# Minibinder design against a Uma2 family endonuclease

The target was a Uma2 family endonuclease from Acetobacteraceae.

Target sequence: MDTVLDRPWTAEAFLAWEDRQEGKHEFDGQHVIEMTGGSIAHQRIVFNLCLALMGLIGDRPLLVVQEMRVRAGASVRYPDVVICAGPLDQTIRTLTDALAAFEVLSDDTATTDRVKKLLDYAALPSLRSYVLLEQTAVAATLFRREPGGPWIATAHTEGTLDLPGLGITLPLTDLYSGLSFPAG

Starting binder sequence: MKITIVKVDIPLEDDDDDDDDDDGNNRVLAKKIKEFLEELANFADDVTVETDGDTFTFRFEFDEDDDE

All structures and binding effects described here came from computation rather than experiment.

Candidate 1. Leucine was put in place of the binder's Lys2, a first-strand residue with no steady target contact. Against the starting design, the initial baseline, this was predicted to be neutral. Leu2 found no lasting partner either, and the replacement was dropped.

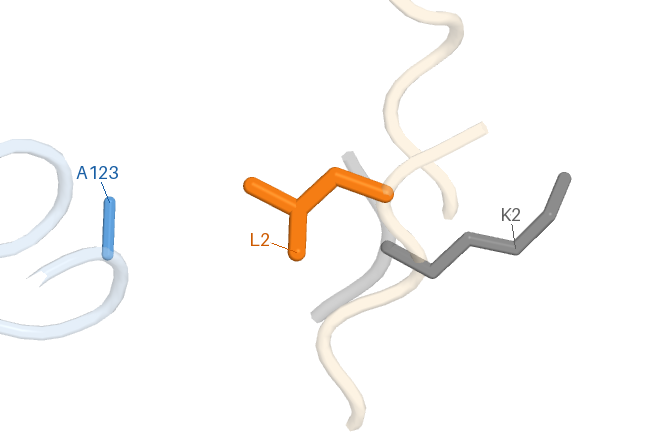
Leucine in place of Lys2 near target Ala123, with the old binder laid onto the new pose, the old side chain gray, the new one orange and target residues blue. In every panel, a dashed line is a polar contact in that particular model; the text counts only contacts that most of the models share.

Candidate 2. The binder received leucine in place of Asp23, a loop residue free of the target, and tryptophan in place of Phe43, a helix residue lying against target Thr112, Val115 and Lys116. Together they were computed to make little difference. Leu23 stayed unengaged, while the larger ring kept the old contacts and reached target Leu119. Neither was retained.

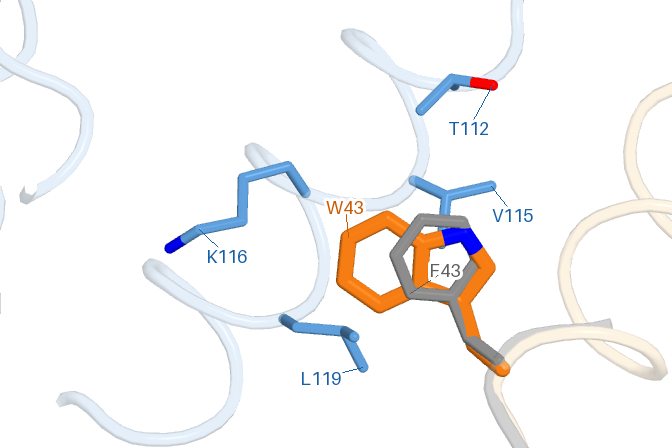
Tryptophan in place of Phe43, with target Thr112, Val115, Lys116 and Leu119.

Candidate 3. Leucine went in place of Val28, which rested on target Ala137 from the binder's helix. No real change in affinity was expected. The longer side chain only grazed target Thr136 and Ala137, apparently adding little useful packing, and valine stayed.

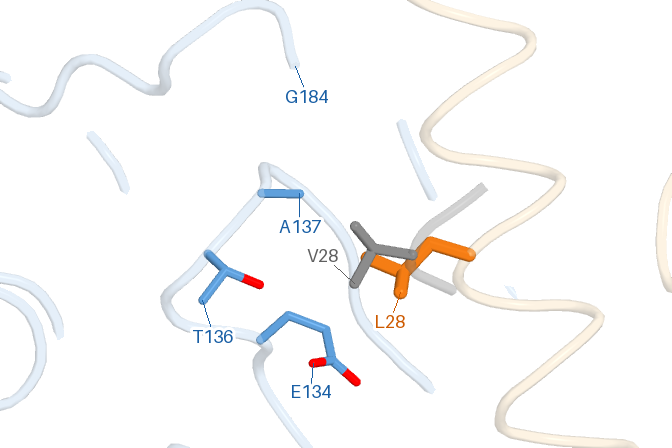
Leucine in place of Val28, with target Glu134, Thr136 and Ala137.

Candidate 4. Valine was tried in place of the binder's Asn25, which lay against target Ala137, Val138 and Thr157 and hydrogen-bonded to the Val138 backbone. The replacement was predicted to be neutral and was set aside. Val25 touched only Ala137, suggesting that the hydrogen bond was dispensable with a compact side chain here.

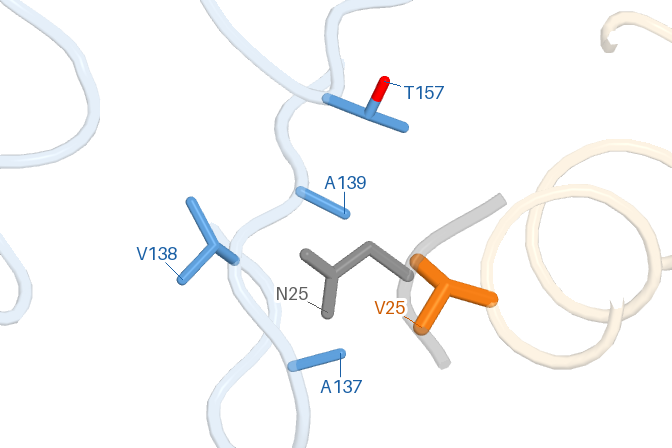
Valine in place of Asn25, with target Ala137, Val138 and Thr157.

Candidate 5. Histidine was put in place of Gly24, which had no steady target contact, at the start of the binder's helix. This was predicted to stabilize the complex. His24 hydrogen-bonded to the backbone of target Thr136 and packed against Ala137. A ring that offers both a flat surface and polar nitrogens probably suited this target loop. The candidate became the baseline.

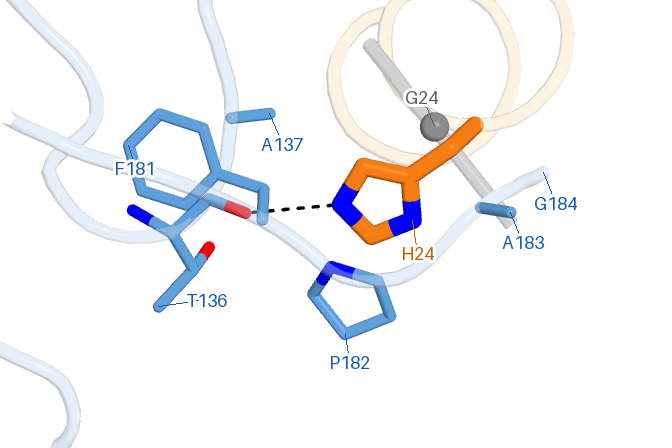
Histidine in place of Gly24, with target Thr136, Ala137 and Phe181 through Gly184.

Candidate 6. The binder's helix took arginine in place of Lys32 and methionine in place of Phe36. Lys32 had touched target Glu134 and sat near the like-charged Arg114, while Phe36 had contacted target Arg114, Val115, Leu118 and Phe143. The pair was computed to be favorable. Arg32, though still near Arg114, formed salt bridges with target Asp107 and Glu134 and leaned on Leu105. Met36 settled against target Leu132 and Phe143. Better charge pairing, the fit of a flexible hydrophobic chain, or both could have been responsible. Both replacements entered the baseline.

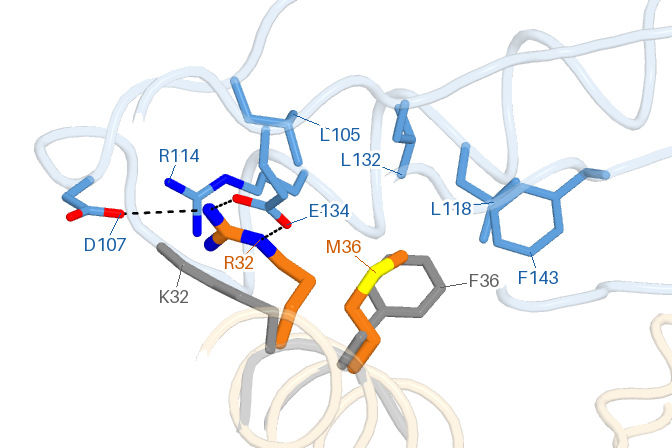
Arginine in place of Lys32 and methionine in place of Phe36, with target Leu105, Asp107, Arg114, Leu132, Glu134 and Phe143.

Candidate 7. This binder carried valine in place of Lys2 and tryptophan in place of Asn25. Lys2 by now touched target Pro150 and paired backbones with Trp151, and Asn25 held its site at target Ala137, Val138 and Thr157. The combination was predicted to impair binding severely and was discarded. Val2 preserved the lysine's contacts, but Trp25 had no steady partner, and the neighboring His24 and Asn26 lost contacts too. The bulky ring was the likelier cause, although it was not tested alone.

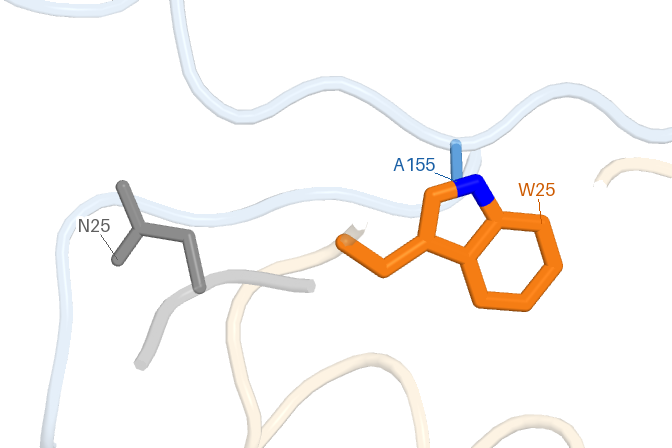
Tryptophan in place of Asn25 near target Ala155, with the old binder laid onto the new pose.

Candidate 8. Methionine went in place of the binder's Ile33, a helix residue that just brushed target Thr141 and Ala155. Predicted affinity was essentially unchanged. Met33 made only glancing contact with Thr141, and isoleucine was kept.

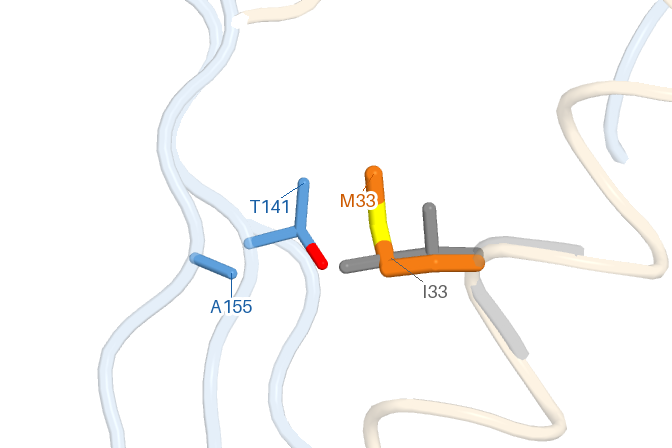
Methionine in place of Ile33, with target Thr141 and Ala155.

Candidate 9. Tyrosine was put in place of both Asn26 in the binder's helix, which hydrogen-bonded to target Thr157, and Phe62 in its third strand, which rested on target Leu119. These replacements were expected to reduce affinity. Tyr26 touched Thr157 without the hydrogen bond, while Tyr62 stayed on Leu119. The lost bond or the new hydroxyl near a hydrophobic surface might have been the cost. Neither was carried forward.

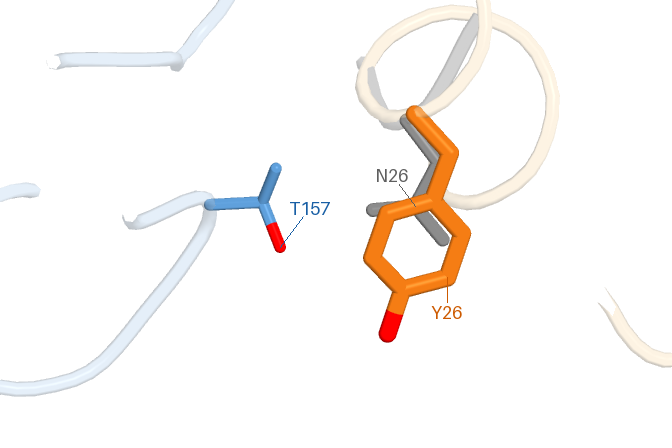
Tyrosine in place of Asn26, with target Thr157.

Candidate 10. Glutamine was tried in place of the binder's Met36, which sat against target Leu132 and Phe143. It was predicted to destabilize the complex. The binder adopted a different pose, with Gln36 on target Thr111 and Val115. Although similar to methionine in length, glutamine ends in a polar amide, probably a poor match for the hydrophobic site. Methionine remained.

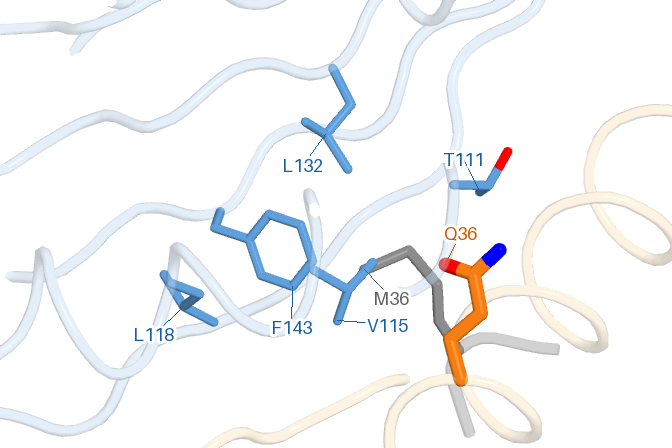
Glutamine in place of Met36, with target Thr111, Val115, Leu132 and Phe143.

Candidate 11. The binder took leucine in place of Lys2, which contacted target Pro150 and Trp151, and glutamine in place of Glu68, its unengaged last residue. The computed effect was neutral, and the baseline stood. Gln68 remained free, and Leu2 reproduced the lysine's contacts, as might be expected where the hydrogen bonding runs through the backbone.

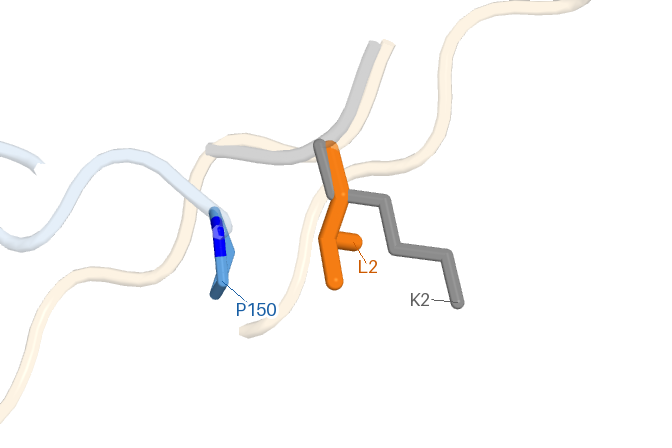
Leucine in place of Lys2, with target Pro150.

Candidate 12. Valine went in place of Leu40, which packed against target Val115 from the binder's helix. This was computed to be unfavorable and was dropped. Val40 still reached Val115, but the binder's first strand shifted, pairing with target Trp151 and Ala153 through Val6 and Lys7. The contacts gave no clear explanation, though valine is shorter than leucine and less suited to a helix.

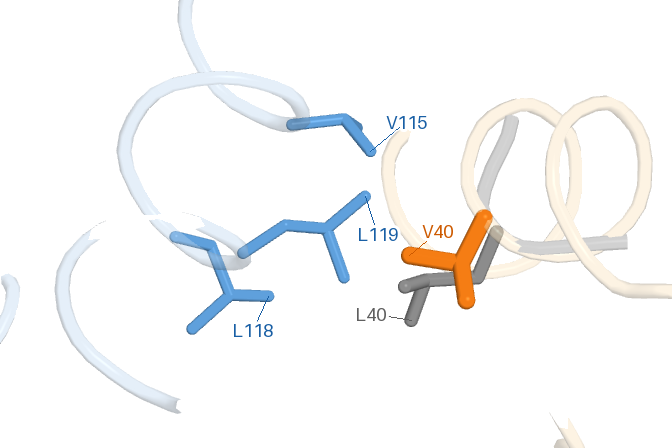
Valine in place of Leu40, with target Val115, Leu118 and Leu119.

Candidate 13. Tyrosine was put in place of the binder's Asn25, the partner of target Ala137, Val138 and Thr157. The replacement was predicted to be deleterious. Tyr25 touched the same residues but made no hydrogen bond to Val138, and the binder's Asn26 lost its bond to Thr157. Since valine had been tolerated on an earlier baseline, bulk seemed a likelier problem than the missing Val138 bond. Asparagine stayed.

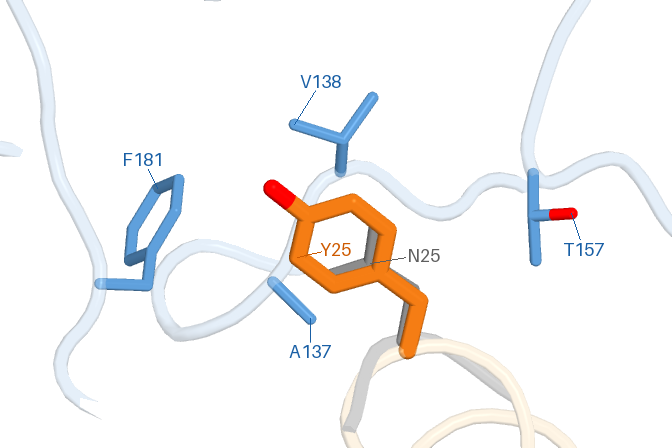
Tyrosine in place of Asn25, with target Ala137, Val138 and Thr157.

Candidate 14. Alanine was tried in place of the binder's Leu40, the neighbor of target Val115. It was predicted to impair binding and was not kept. Ala40 scarcely reached Val115. Because alanine favors helices, this result and the valine one together pointed to a need for leucine's hydrophobic reach.

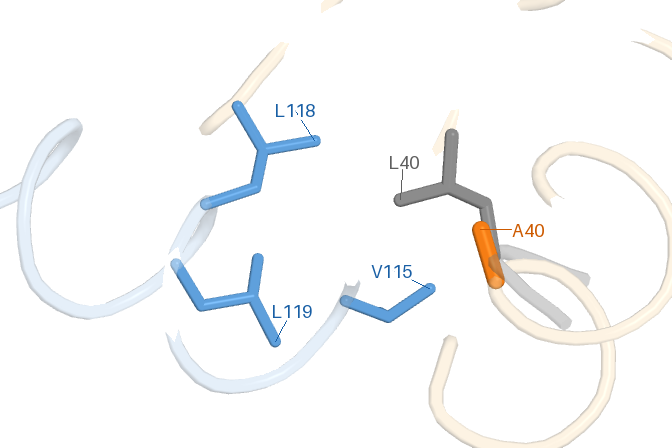
Alanine in place of Leu40, with target Val115, Leu118 and Leu119.

Candidate 15. Isoleucine went in place of Lys7, a residue in the binder's first strand without steady target contact. This was expected to enhance affinity. Ile7 packed on target Ala153, and the strand shifted: binder Lys2 gave up its pairing with target Trp151, while Ile3 met target Ala122 and Ala123. A branched, strand-favoring hydrophobic residue probably suited this edge of the target's sheet. The replacement was kept.

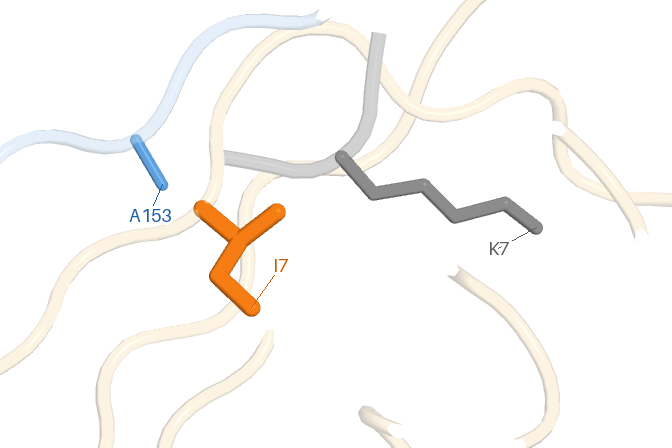
Isoleucine in place of Lys7 near target Ala153, with the old binder laid onto the new pose.

Candidate 15 was the best design overall, carrying Ile7, His24, Arg32 and Met36. It was predicted to bind far better than the starting design, with a confidently modelled interface.

Final binder sequence: MKITIVIVDIPLEDDDDDDDDDDHNNRVLAKRIKEMLEELANFADDVTVETDGDTFTFRFEFDEDDDE

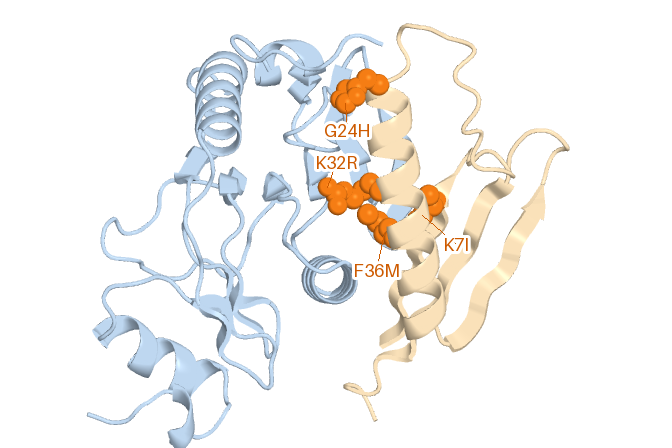
The final complex, with the target pale blue, the binder pale orange and side chains that differ from the start as orange spheres.

The predictions favored a binder that laid a strand along the target's sheet and a helix across the adjoining surface. On the strand, binder Thr4, Val6 and Val8 paired backbones with target Trp151 and Ala153, while hydrophobic Ile5 covered target Leu118 and Phe143 and Ile7 covered Ala153. At the start of the helix, the predictions favored histidine at 24 to reach the backbone of target Thr136 and a compact residue at 25, with Asn26 bonding to target Thr157 and Leu29 packing around target Ala155. Farther along, they favored arginine at 32 beside target Glu134 together with methionine at 36 against target Leu132 and Phe143. Leucine at 40 suited target Val115, and either phenylalanine or tryptophan served at 43.

The predictions argued against large aromatics at binder position 25, polar glutamine at 36, shorter side chains at 40, and tyrosines at 26 and 62 together. Leucine at 2 or 28 and methionine at 33 offered no computed gain.